# Designing a nanobody against a STAS domain-containing protein from Nitrospira

Target: MYVDQRHLGDVVILDCCGRFDETDHSNFMNQIENLQGQGLTTVVLNLTSLYFLDPKVISLLHFAHEFLQSSGGSLSLVSPLSAVQNELNLANIPDSIPTYPTLYDALHRPYTFDKKNTPVAETALA

Starting nanobody, numbered sequentially along the chain: QVQLVESGGGLVQPGGSLRLSCAASGFTAPIFIMAWFRQAPGKEREGVSWLRSYDGEATYVDSVKDRFTISRHNANNTVYLQMNMLKPEDTAIYYCAARVTFSGGRFDESFAYWGQGTQVTVSS

This is the structural model for those sequences.
Amino acid sequence: MYVDQRHLGDVVILDCCGRFDETDHSNFMNQIENLQGQGLTTVVLNLTSLYFLDPKVISLLHFAHEFLQSSGGSLSLVSPLSAVQNELNLANIPDSIPTYPTLYDALHRPYTFDKKNTPVAETALA
Amino acid sequence: QVQLVESGGGLVQPGGSLRLSCAASGFTAPIFIMAWFRQAPGKEREGVSWLRSYDGEATYVDSVKDRFTISRHNANNTVYLQMNMLKPEDTAIYYCAARVTFSGGRFDESFAYWGQGTQVTVSS
Repeated sequence: MYVDQRHLGDVVILDCCGRFDETDHSNFMNQIENLQGQGLTTVVLNLTSLYFLDPKVISLLHFAHEFLQSSGGSLSLVSPLSAVQNELNLANIPDSIPTYPTLYDALHRPYTFDKKNTPVAETALA
Repeated sequence: QVQLVESGGGLVQPGGSLRLSCAASGFTAPIFIMAWFRQAPGKEREGVSWLRSYDGEATYVDSVKDRFTISRHNANNTVYLQMNMLKPEDTAIYYCAARVTFSGGRFDESFAYWGQGTQVTVSS
């Protein structure tokens, strides 16, 4: 997987390209932890250019989300209709990690979950 | 405040079994690795077994493989070390350690949180 990093104020966008599998665990979490160390804890994972996501990555996405939340931030996903989105749906990721069909929606119509896992709107990021 | 509390140590005969427990509390970040270390008298502290929290991957040093099993309670940050077929060379103070960082230096130096230790003595 190739990952390109963009900054939009306090929001970091990770543009992921190629395939996301077990071999990417270390590099992915190293980037998340490095951003957290810089105080950049609002991270949008842009999966638009990803053509494969291994089911074994699901636990890593949950861990990254919880890690960022422990610092007051969050992980969110941009995943248009694709085989990748089907994999996320099979794993019920959209039930616990905010997932959007477009980057525009992630930045302008963000939501989060309350303690009962009910979606609640948040202030726009951009 | 962060705490790691070990329990379950004691005196056991060769071939016997013990189960150690480590209860973790007060962590605000998710724990990346829970580990057991041991230190015998006059020796350096060494890793024994560790558990990667997000996928449950367990690792063992060769000297305890097939005799020790690391596991965790699903509802709690409690980690267990089941020690079977104990030998006199397993005699040591056993420490629980936790790591919340993914990237770090040496493996043993990347553990920021430590328990007080529990004594395991294997003697006839």

None of these binders has been made or tested, and all structures and binding effects are computed predictions.

## CDR3 and the target's helices

Q: In round 1, the starting design receives R99K, V100I, F102L and F111Y. How well is it predicted to bind?

A: Probably better than before, so this becomes the current lead. Binder F102 lay against target S26, M29 and N30. L102 keeps M29 and the backbone hydrogen bond to target E33, and now packs against E33, F63 and F67. Leucine may fit this largely hydrophobic patch better, but the credit cannot be divided among the mutations. Binder position 100 only grazes the target, while 99 and 111 make no lasting contact.

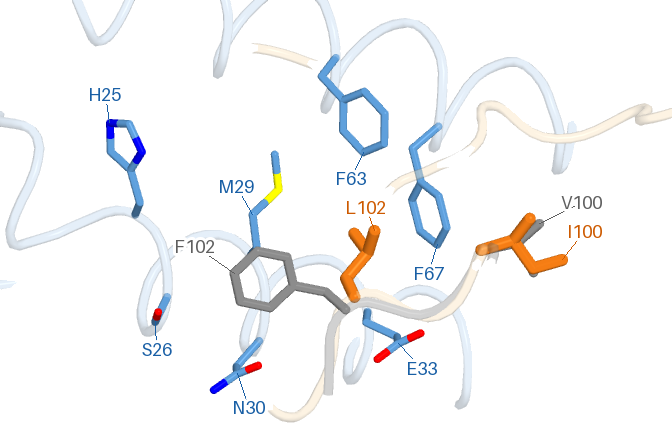
F102L and V100I near target M29, E33, F63 and F67, with old side chains gray, new ones orange and target residues blue. In every panel, a dashed line is a polar contact in that particular model; the text follows the consensus of the predictions, so the two can differ.

## CDR2 and CDR1 beside target F63

Q: In round 2, does Y54N in CDR2 tighten or loosen the modelled complex?

A: It loosens it greatly. Binder Y54 hydrogen-bonds to target H25 and, through backbone, to S59, and packs against H25, S59, L60 and F63. The variant cannot be placed reliably, probably because asparagine is too small and polar to replace the ring.

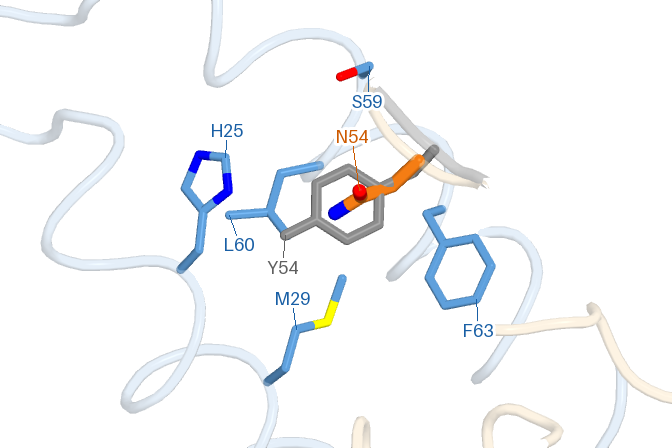
Y54N laid onto the earlier pose, near target H25, S59, L60 and F63.

Q: What predicted verdict would you give round 3's P30A and Y54N?

A: Strongly unfavourable, with no dependable pose. Binder P30, in CDR1, rests on target F63, E66 and F67. Alanine offers less surface, but Y54N alone already does comparable harm, so the effect of P30A is unknown.

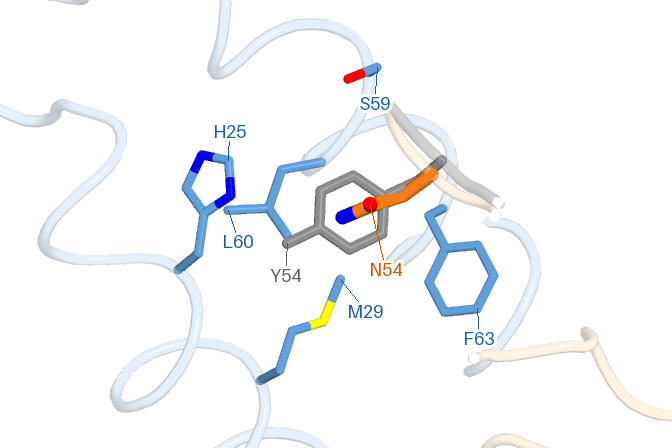
Y54N overlaid on the earlier pose, beside target H25, L60 and F63.

## The CDR3 tip and neighbouring loops

Q: After L102Y and G104L in round 4, how well is the binder expected to bind?

A: Far less well, and its placement is uncertain. Tyrosine may crowd the site binder L102 fills between target M29, F63 and F67. Binder G104 has no steady contact, but leucine could restrict the loop's backbone. Either mutation could be responsible.

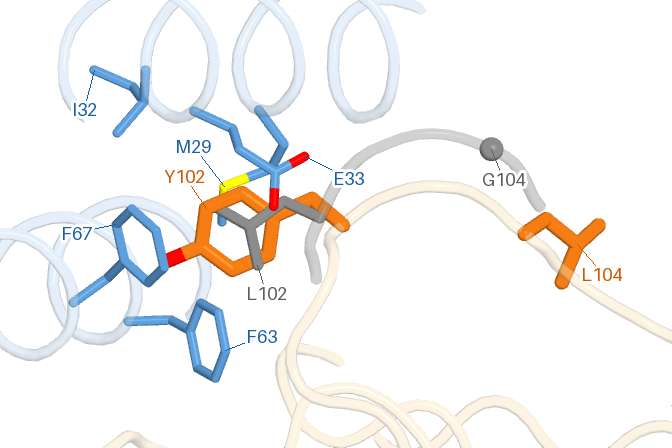
L102Y and G104L laid onto the earlier pose, near target M29, E33, F63 and F67.

Q: In round 5, do D55Q and G104H tighten or loosen the computed complex?

A: They loosen it sharply, leaving no reliable pose. Binder D55 only brushes target H25 and S59, so lost contacts explain little. As in round 4, binder G104 is replaced, hinting that the loop needs glycine's flexibility, though neither round isolates this.

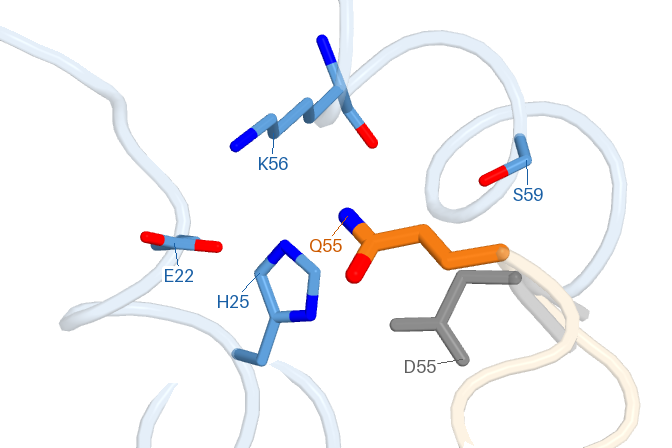
D55Q overlaid on the earlier pose, near target E22, H25, K56 and S59.

Q: What is the predicted verdict on P30L with S103A in round 6?

A: Very unfavourable, and the model cannot settle on an arrangement. Binder S103 hydrogen-bonds to target E33 through both backbone and side chain, and alanine lacks the hydroxyl. Leucine also replaces the proline ring lying on target F63 and F67, so the cause is ambiguous.

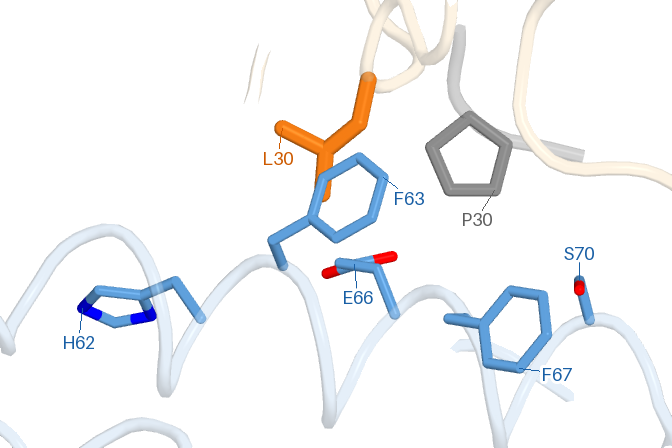
P30L beside target F63, E66 and F67.

## Within CDR1 and CDR2

Q: After I33A and S53M in round 7, how well does the modelled binder bind?

A: Probably better, and this is the new current lead. Neither position holds a contact with the target, before or after. Binder T101 gains packing on target E33, while binder L102 stops packing on E33, F63 and F67. These contacts do not explain the gain, which may come from altered support for the loops.

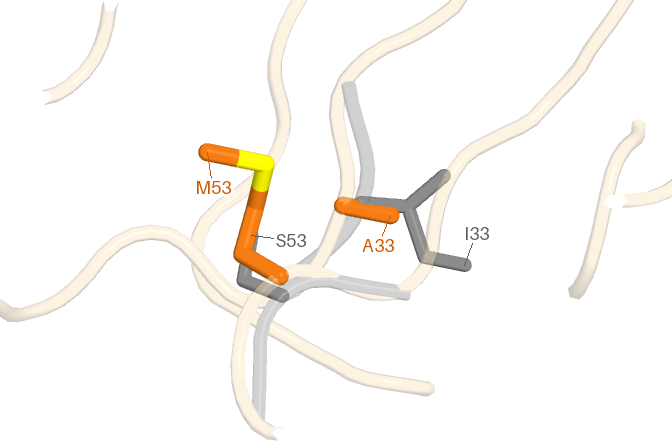
I33A and S53M, with no target residue close enough to draw.

Q: In round 8, do R52K and Y54R tighten or loosen the predicted complex?

A: They loosen it severely, and no trustworthy pose emerges. Binder R52 lightly touches target H25. Arginine at 54 puts a flexible, charged chain where tyrosine covered target L60 and F63. That fits a need for the ring, though R52K may contribute.

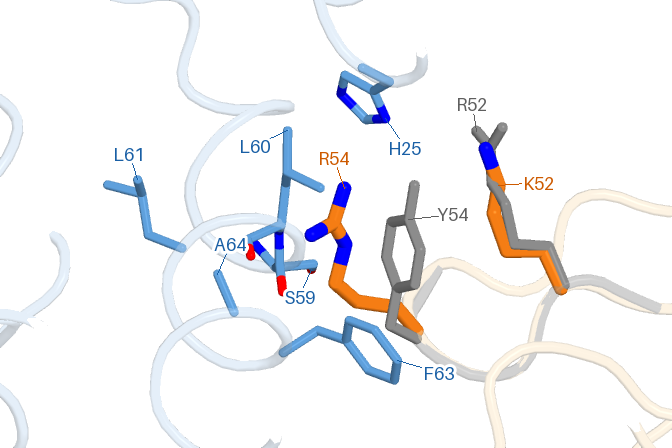
Y54R and R52K laid onto the earlier pose, near target H25, S59, L60 and F63.

## CDR1 position 30

Q: What verdict does the model give P30I in round 9?

A: Unfavourable; predicted binding drops steeply, with no clear pose. Isoleucine is hydrophobic, yet does not stand in for binder P30 against target F63, E66 and F67. Proline's shape or backbone constraint may matter.

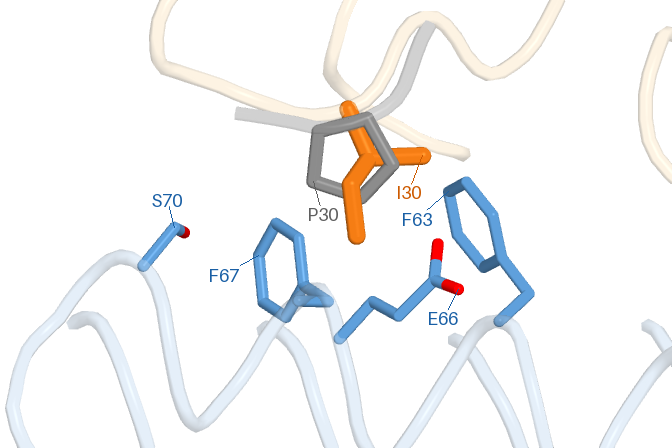
P30I overlaid on the earlier pose, near target F63, E66 and F67.

Q: After P30G in round 10, how well is the binder predicted to bind?

A: Much less well, and its position is unresolved. Glycine removes the ring that meets target F63 and F67, and frees the backbone. Excess bulk therefore cannot be the only problem at this position.

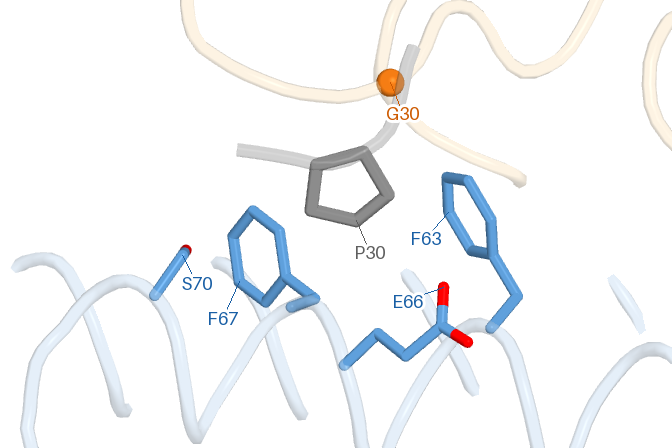
P30G beside target F63, E66, F67 and S70.

Q: In round 11, does P30Y tighten or loosen the modelled complex?

A: It loosens it greatly, without a convincing pose. Tyrosine could in principle stack on target F63 or F67. With small, branched and aromatic replacements all faring badly, proline's compact rigidity looks like the missing feature.

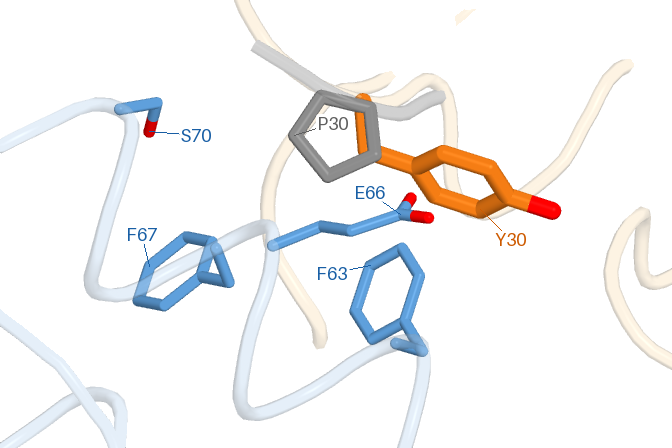
P30Y laid onto the earlier pose, near target F63, E66 and F67.

## CDR3 and the other loops

Q: What predicted verdict would you give P30M with L102N in round 12?

A: Strongly unfavourable, with uncertain placement. In the current lead, binder L102 packs on target S26 and keeps its backbone bond to E33. Asparagine gives up hydrophobic surface, but losing binder P30 could account for the result by itself.

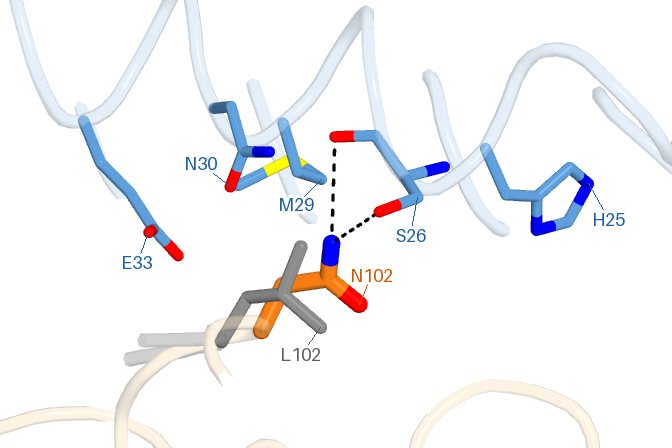
L102N near target S26, M29, N30 and E33.

Q: After F32Y, Y54E, L102R and S103F in round 13, how well is the binder expected to bind?

A: Far less well, and no pose can be trusted. Binder F32, which packs on target F63, gains a hydroxyl. Charges replace binder Y54 and L102 beside largely hydrophobic surface, and a bulky ring replaces binder S103, which now only skims target E33. No single mutation can be blamed.

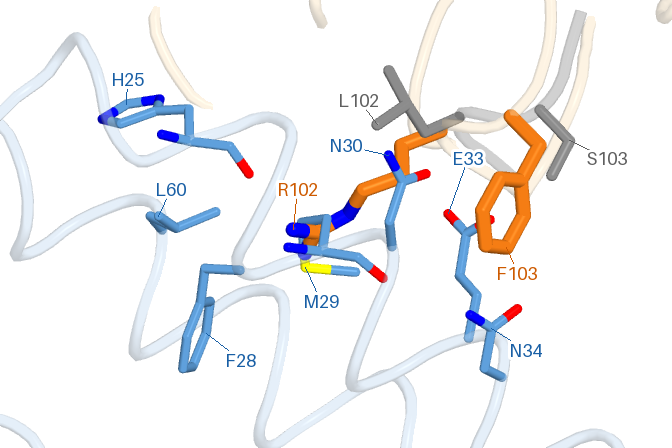
L102R and S103F overlaid on the earlier pose, near target M29, N30 and E33.

## CDR3 positions 103 and 110

Q: In round 14, does S103T tighten or loosen the computed complex?

A: Neither; it is about the same, and the current lead stays. Threonine retains a hydroxyl, packs on target N30 and restores backbone and side-chain hydrogen bonds to target E33. Binder L102 regains packing on target E33, F63 and F67, while binder T101 loses it on E33. More contacts need not mean better predicted binding.

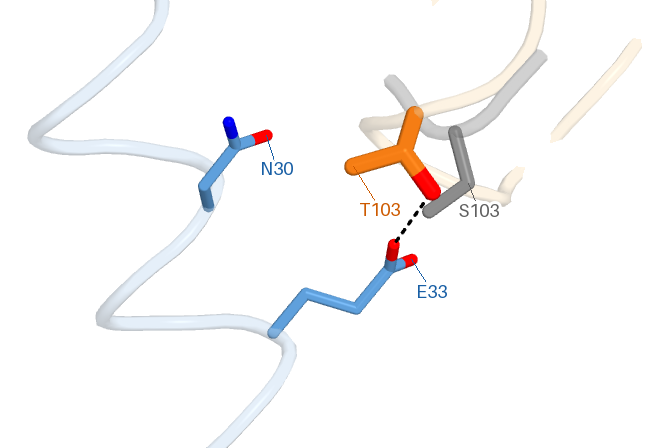
S103T beside target N30 and E33.

Q: What verdict does the model give S110E in round 15?

A: Favourable; predicted binding goes up, and this becomes the current lead. Neither serine nor glutamate here makes a steady target contact. Elsewhere, binder Y54 adds packing on target M29, and binder L102 regains target E33 and F63 as binder T101 leaves E33. The effect seems indirect, perhaps through the shape of CDR3.

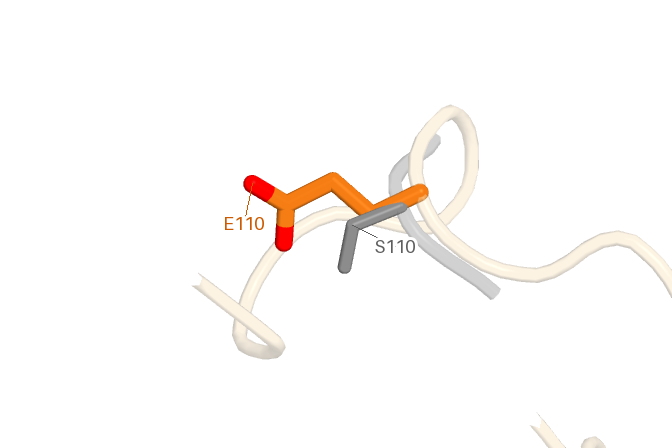
S110E, with no target residue near enough to show.

## The CDR1 edge

Q: After A29I in round 16, how well is the binder predicted to bind?

A: Probably less well, so the mutation is dropped. Binder A29 grazes target S70, and isoleucine adds only a glancing touch on target F67. The contacts do not explain the loss, though the extra bulk may disturb neighbouring binder P30.

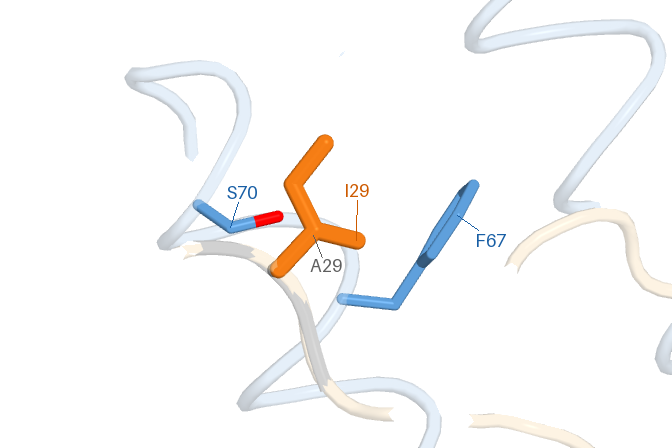
A29I near target F67 and S70.

## What the target wants

The best design comes from round 15 and carries I33A, S53M, R99K, V100I, F102L, S110E and F111Y. It is predicted to bind far better than the start, with moderate confidence in the modelled interface.

Final sequence: QVQLVESGGGLVQPGGSLRLSCAASGFTAPIFAMAWFRQAPGKEREGVSWLRMYDGEATYVDSVKDRFTISRHNANNTVYLQMNMLKPEDTAIYYCAAKITLSGGRFDEEYAYWGQGTQVTVSS

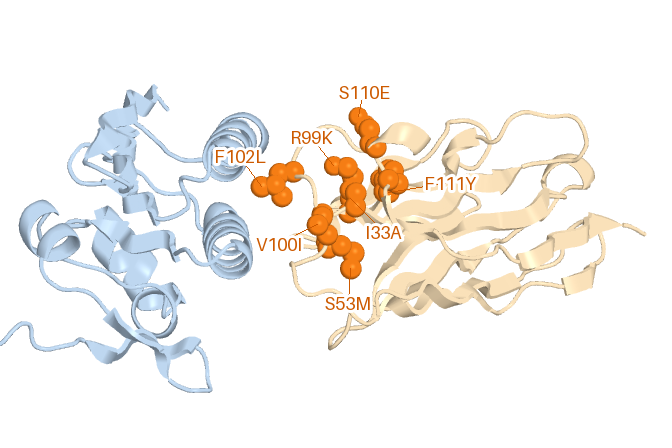
The whole final complex, with the target pale blue, the binder pale orange and side chains that differ from the start as orange spheres.

The predictions favour a binder that covers the helical face around target F63. Binder position 30 wants proline against target F63, E66 and F67, with binder F32 also on F63. Position 54 favours tyrosine, whose ring packs on target H25, M29, S59, L60 and F63, and which joins binder R52 in hydrogen-bonding to H25. At 102, leucine suits target M29, F63 and F67 while its backbone bonds to E33. Serine and threonine serve about equally at 103.

The predictions argue against replacing binder P30 or Y54, or enlarging A29. Polar or charged residues at 102 and replacements of G104 also look risky, though these were tried only in combination. Positions without direct contact deserve attention too, since S110E and the I33A/S53M pair both improve predicted binding.